# Reading a Ubiquitin-like Surface: Substitutions in a Helix-and-Strand Minibinder

The most distinctive residue of this site is a strand lysine beside a tyrosine: a positive charge at the edge of a largely greasy surface. The target is a ubiquitin-like domain-containing protein from Otophysi, and the binder is a 92-residue minibinder. Every structure here was modelled, and every effect on binding was inferred by computation; none was observed in an experiment.

Target sequence: MELTIKLLNGDLKKLVVNGNATVGELKQLISQHFNEPPRKQKLSIDNGHRISLEDDSKTLSSYGLHSGSVVMLLITNPGPFQVFVRNVKGQTKTYDVDVNETVSAPG

Starting binder sequence: SPSEAENRRRARALLAMYAPFLRRALRIIAADNLGIPARRVRIRFENPRLRDGVLHFYARVNRRYLFRIRLDPKRNRLPVDIFRLPASAANQ

The two are predicted to dock like this:
């Protein structure tokens, strides 16, 4: 199947994968073309609603992908976000936020 | 234009990917900065746009506050500016 990989900046790249390829296999192919390891790759599709390709062992077809499908590629850094908040009084506070955990403020 | 519509579509898609995380984080941050109990914080995301790979958007909080947010997926940094919206007729 031929997939269009769309980056956040709007760049497009067409990749060809086996019809029974897994998400993990797609991530390896993306790694070869974009030089980004699979652990930094977040993949999703938009079929009227957003579906994340989170299970690397599942086939792309099990997520509904077919030739002509568009896959959004997001390159992330693993680890917590630092949130820099400037309030209405101009004071700044910094929070450390994990994507999967609770928010905490320093001090 | 078609490029503006595509920009908005990409921005909405990216915002949706982060929305559960953003709602959780911003609820706690809003409570801490505005003195509102976390359970009473209401958030509406508005006007997502992409610029140079960075997601720019607003979160309206309890109709009175606007959080201007910039999210760069390649960086684990999230600048947030809080503004109090003008009270035209409804607020004291």

That lysine is the target's K93, and its neighbor is Y95. In the starting model, the binder's D32 formed a salt bridge with K93 and a hydrogen bond with Y95. The rest of the binder's first helix lay across target residues such as L8, L74, F81 and V97, while its last strand (N76 to I82) paired backbone to backbone with the target strand running from Q82 to R86. Each mutant below was built on the current lead, the best design up to that point.

## 1. A25V + R75E

A25, on the binder's helix, sat against the target's V97. R75, in the loop before the last strand, only grazed N77 and F81. The sequence containing A25V + R75E was predicted to bind the target with roughly unchanged tightness, so the starting design stayed the current lead. V25 kept V97 and added V103, while E75 only grazed F81. The binder's P73 also gained a backbone pairing with N77. The extra hydrophobic surface was probably too small to matter much.

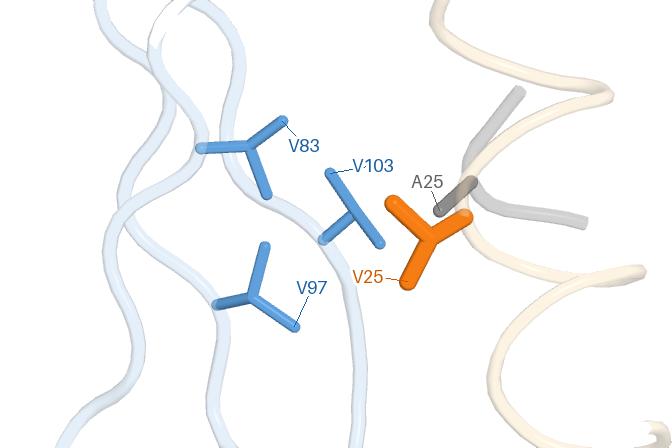
Close-up of A25V, with the old side chain in gray, the new one in orange and target residues V83, V97 and V103 in blue. Here and below, any dashes link polar atoms that lie close in one sampled model; the text follows the consensus of the predictions, so the two can differ.

## 2. L14F + I28Q

L14 faced the target's L8 and L74 from the helix, and I28, further along, touched V103. For binding to the target, L14F + I28Q was predicted to be largely inconsequential, and neither substitution was carried forward. F14 still met L8 and L74, and Q28 still met V103. The side chain of N76 moved its hydrogen bond from the backbone of G79 to that of P78. With the main contacts preserved, a similar prediction is unsurprising.

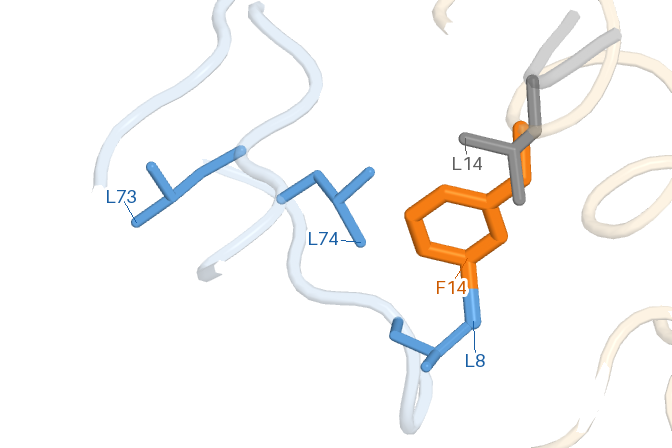
Close-up of L14F, with target residues L8, L73 and L74.

## 3. R10I + A13F

These positions lie near the start of the helix. R10 brushed the target's N9, and A13 made only slight contact with R50. In our computational screen, R10I + A13F was predicted to strengthen binding, and the mutant became the current lead. I10 now lay against M72, while F13 reached S44, R50 and M72. Two larger hydrophobic contacts around M72 plausibly helped, though the pair cannot be separated.

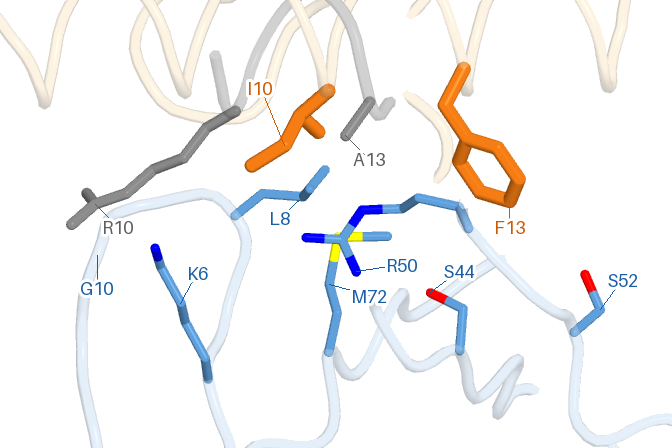
Close-up of R10I + A13F, with target residues including L8, S44, R50 and M72.

## 4. I29R + F83L

I29, on the helix, rested against V83, V85 and Y95 of the target. F83, at the end of the last strand, had only a glancing contact with V88. Variant I29R + F83L was annotated, by prediction, as affinity-lowering, and the current lead stayed in place. R29 formed a salt bridge with E101 and touched Y95 and V97, but gave up V83 and V85; L83 still only grazed V88. Putting a charge where a greasy side chain had met two valines is a likely cost, although F83L may have contributed.

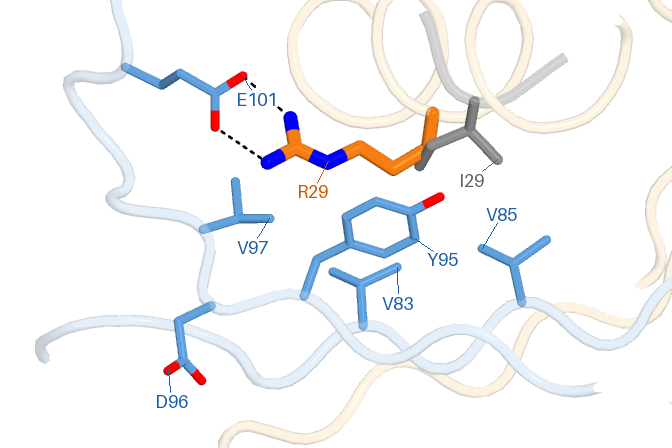
Close-up of I29R, with target residues V83, V85, Y95, V97 and E101 among those drawn.

## 5. N76I + I82N

Both residues lie on the pairing strand. N76 touched N77 and P80, its side chain hydrogen-bonded to the backbone of P80, and its backbone paired with Q82. I82 sat against V85, N87 and V88 and paired with R86. For variant N76I + I82N, predicted target affinity versus the current lead was far lower, and both substitutions were dropped. The model gave no trustworthy placement, so new contacts cannot be read. Isoleucine cannot replace asparagine's side-chain hydrogen bond, and asparagine is a more polar neighbor for the valines; either change could have hurt.

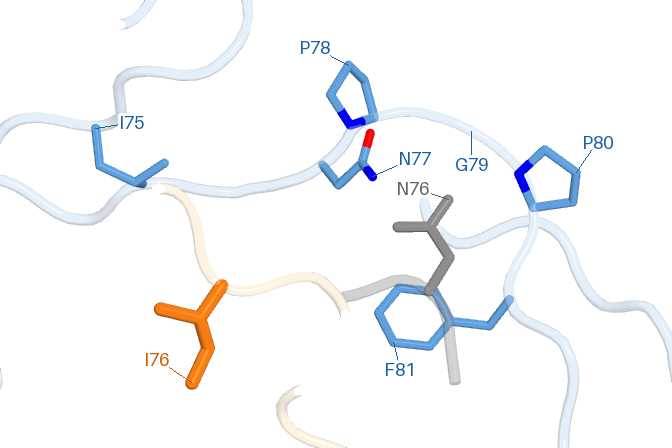
Close-up of N76I, the variant laid onto the earlier design's pose, with target residues N77, G79, P80 and F81 among those drawn.

## 6. R24S + N76T

R24, on the helix, lightly touched V99, E101 and V103. N76 held the same contacts with N77, P80 and Q82 as before. The sequence containing R24S + N76T was predicted to bind the target much more loosely, and the current lead was kept. Again the modelled placement was too uncertain to interpret. Serine removes a positive charge near E101, and threonine lacks asparagine's amide, but the two effects cannot be told apart.

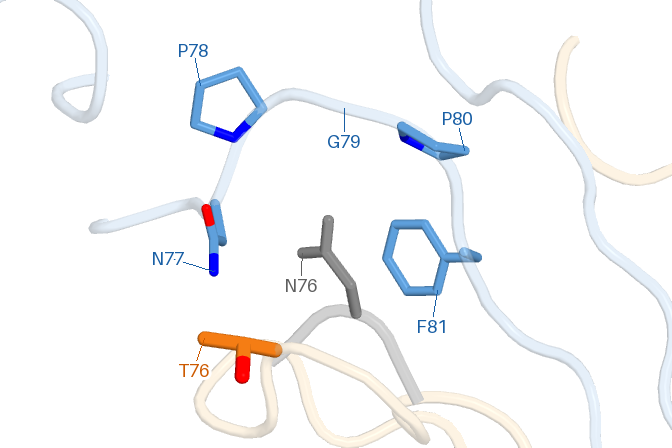
Close-up of N76T, the variant laid onto the earlier design's pose, with target residues N77, P78, G79, P80 and F81.

## 7. I10R + A16Y

I10 was in contact with the target's M72. A16, one and a half turns further along the helix, had no steady partner. For binding to the target, I10R + A16Y was predicted to be beneficial, and the mutant became the current lead, with arginine restored at position 10. R10 met L8 and N9. Y16 covered S44, R50 and M72, and its side chain hydrogen-bonded to the backbone of I45. M17 gained L43 and S44, while salt bridges from E6 to K6 and from R9 to D46 disappeared. Tyrosine's mix of aromatic surface and a polar hydroxyl probably suited this spot, though I10R changed alongside it.

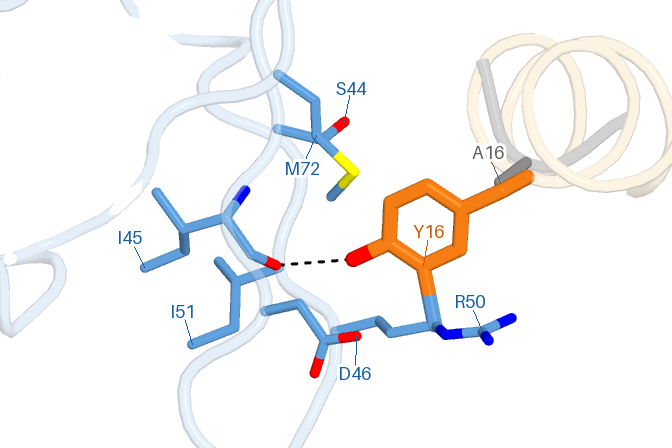
Close-up of A16Y, the old binder laid onto the new pose, with target residues S44, I45, R50 and M72 among those drawn.

## 8. F13L + L71I

By now F13 was buried among the target's L7, L8, M72, L73 and L74. L71, on the binder's fourth strand, touched F81. In our computational screen, F13L + L71I was predicted to weaken binding severely, so neither substitution was kept. L13 retained L8 and met R50, while I71 had no steady contact. Y18 also came away from L74 and F81. The smaller, non-aromatic side chain at position 13 probably covered less of the greasy patch, but the share due to L71I is unknown.

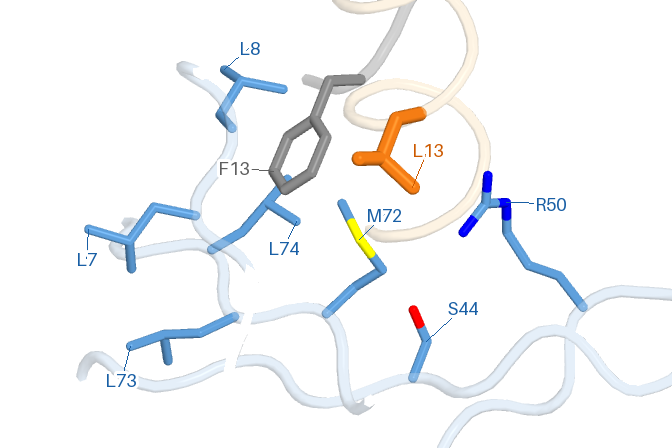
Close-up of F13L, with target residues L7, L8, R50, M72, L73 and L74 among those drawn.

## 9. E6H + V80L

E6, near the start of the helix, just reached N9. V80, midway along the pairing strand, joined its backbone to F84 and R86 and rested its side chain on V85. Variant E6H + V80L was annotated, by prediction, as roughly affinity-preserving, and the current lead did not change. H6 still just reached N9. L80 kept its backbone pairing and V85, and added V83. Trading one aliphatic side chain for another probably altered little there.

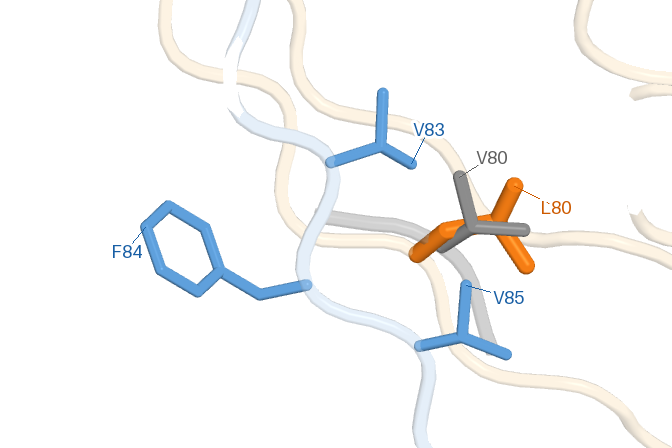
Close-up of V80L, with target residues V83, F84 and V85.

## 10. L78Y + P79M

L78, on the pairing strand, bonded through its backbone to Q82 and F84 while its side chain lay on V83. Its neighbor P79 lightly touched F84. For variant L78Y + P79M, predicted target affinity versus the current lead was far lower, and the substitutions were discarded. Y78 kept its backbone pairing and met F81 and V83, and M79 lay against F84, yet the whole binder shifted. R10 left L8 and N9, and F13 left L8. The added bulk may have forced that shift, at the expense of the helix.

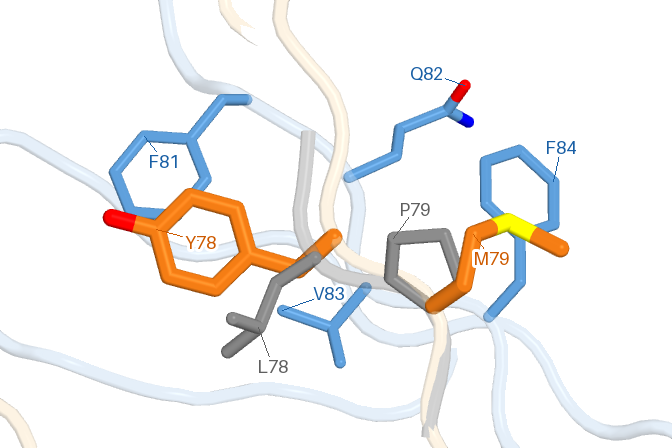
Close-up of L78Y + P79M, the old binder laid onto the new pose, with target residues F81, Q82, V83 and F84.

## 11. L78M + P79D

The same two positions changed again, from the same starting contacts: L78 with Q82, V83 and F84, and P79 grazing F84. The sequence containing L78M + P79D was predicted to bind the target more tightly, and the mutant became the current lead. M78 reproduced every contact of L78, and D79 still only grazed F84. P73 even lost a backbone hydrogen bond to N77. The contacts do not explain the gain.

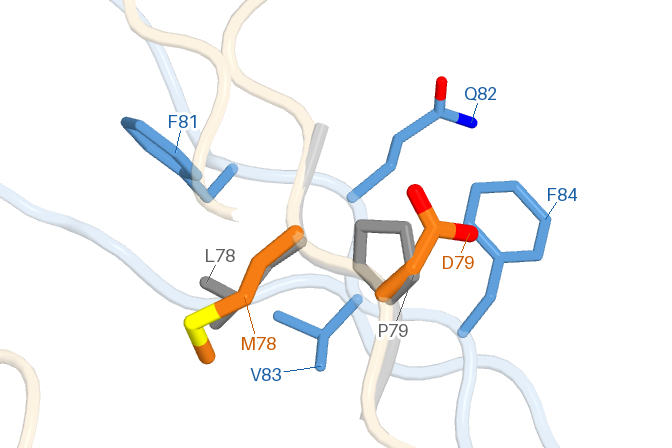
Close-up of L78M + P79D, with target residues F81, Q82, V83 and F84.

## 12. K74R + I82P

K74, in the loop before the strand, made a backbone hydrogen bond to N77. I82 lay against V85, N87 and V88 and paired with R86. For binding to the target, K74R + I82P was predicted to be harmful, and the current lead stood. R74 kept its bond to N77. P82 touched R86, N87 and V88, but lost V85 and the backbone pairing. Proline lacks the backbone N–H that other residues bring to strand pairing, which probably contributed.

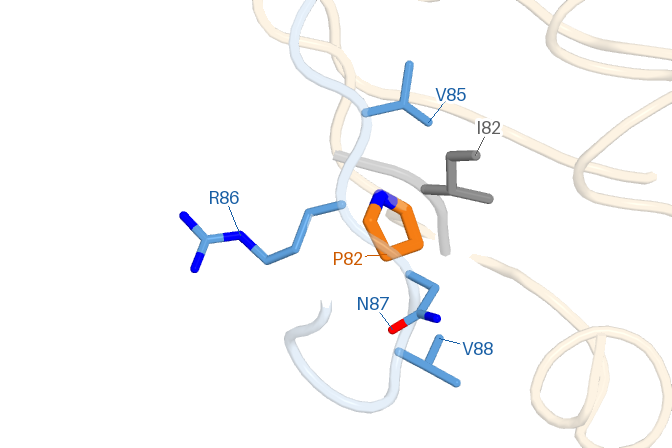
Close-up of I82P, with target residues V85, R86, N87 and V88.

## 13. A25V + D32Y

A25 again sat on V97. D32 held the salt bridge with K93 and touched and hydrogen-bonded Y95. In our computational screen, A25V + D32Y was predicted to leave binding roughly unchanged, and neither substitution was adopted. V25 met V97 and V103. Y32 kept contact with Y95 but lost both the salt bridge and the hydrogen bond, and Y16 lost its bond to the backbone of I45. Aromatic contact between Y32 and Y95 may have made up for the missing charge pair.

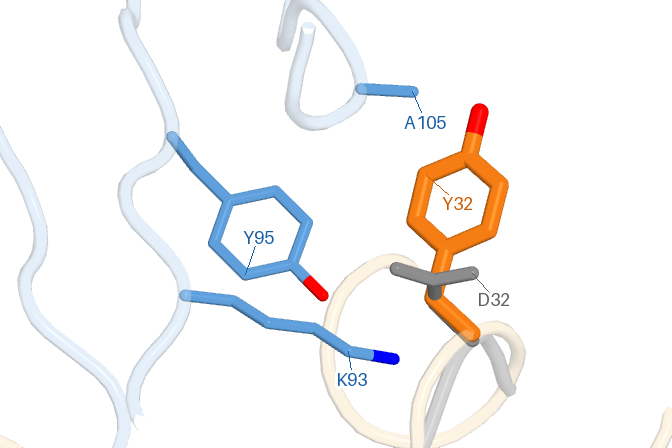
Close-up of D32Y, with target residues K93, Y95 and A105.

## 14. L14I + F21Y

L14 touched L8 and L74, and F21, two turns along the helix, lay on F81, V97 and V99. Variant L14I + F21Y was annotated, by prediction, as roughly affinity-preserving, and the current lead was retained. I14 kept both leucines. Y21 held V99 but exchanged F81 and V97 for K42 and E54. The more polar tyrosine apparently found tolerable partners, and the aliphatic contact at position 14 survived.

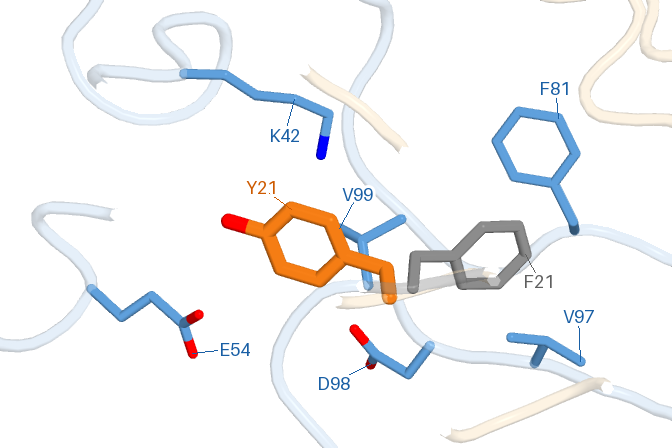
Close-up of F21Y, with target residues K42, E54, F81, V97 and V99 among those drawn.

## 15. R10A + I82R

R10 touched L8 and N9, and I82 had its usual contacts with V85, N87 and V88, plus the pairing with R86. For variant R10A + I82R, predicted target affinity versus the current lead was far lower, and both substitutions were rejected. A10 only grazed M72. R82 kept the backbone pairing but none of the side-chain contacts, and F13 lost L7, L8 and L73. A positive charge beside the target's R86 was probably unwelcome, though R10A may share the blame.

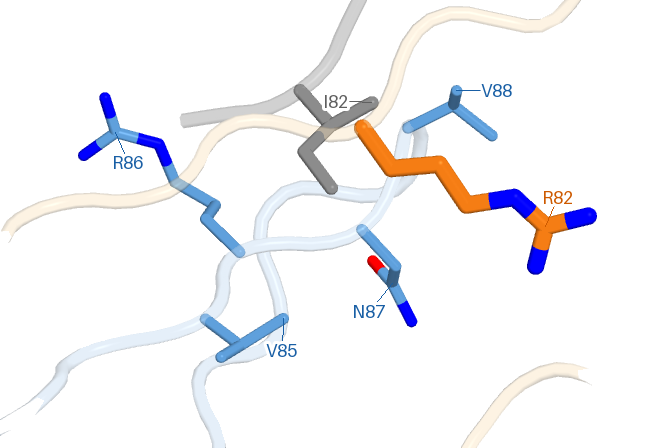
Close-up of I82R, with target residues V85, R86, N87 and V88.

## 16. Y16A + I82P

Y16 touched R50 and M72, and its side chain bonded to the backbone of I45. I82 was as before. The sequence containing Y16A + I82P was predicted to bind the target far more loosely, and the current lead remained. A16 only brushed R50, and P82 again lost V85 and its pairing with R86. I82P had looked less damaging alongside K74R, so losing the tyrosine probably added to the harm.

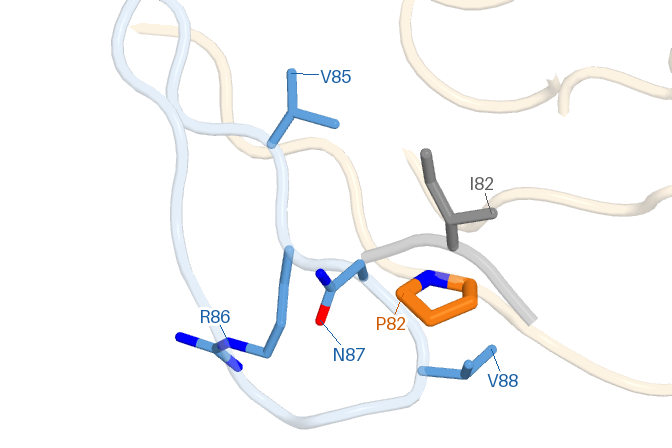
Close-up of I82P, with target residues V85, R86, N87 and V88.

## The final design

The best design was the L78M + P79D mutant, predicted to bind far better than the starting design. It differs from the start by A13F, A16Y, L78M and P79D.

Final binder sequence: SPSEAENRRRARFLLYMYAPFLRRALRIIAADNLGIPARRVRIRFENPRLRDGVLHFYARVNRRYLFRIRLDPKRNRMDVDIFRLPASAANQ

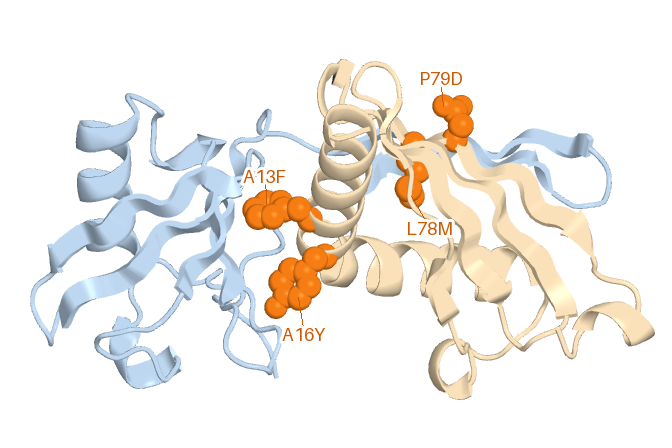
The whole final complex, with the target in pale blue, the binder in pale orange and the side chains that differ from the start as orange spheres.

## What this target wants from a binder

The predictions favor a greasy helix face against the target's L7, L8, M72 and L74. Phenylalanine at position 13 looked best, and leucine there coincided with a large loss. Position 14 accepted leucine, isoleucine or phenylalanine. Tyrosine at 16 appears valuable near R50 and M72, although it was never tested alone.

Further along the helix, position 29 should probably stay hydrophobic against V83 and V85. Positions 21, 25 and 32 were forgiving: the charge pair with K93 was modelled in the best design, yet replacing it with an aromatic contact cost little.

On the strand, backbone pairing with Q82, F84 and R86 is worth protecting. The predictions favor asparagine at 76 and isoleucine at 82; every replacement tried at either was unfavorable, though always beside a second substitution. Valine or leucine served at 80. At 78 and 79, methionine with aspartate was favored and tyrosine with methionine was not, for reasons the contacts only partly reveal. Above all, avoid proline, asparagine or arginine at 82, and be wary of bulk that could shift the strand.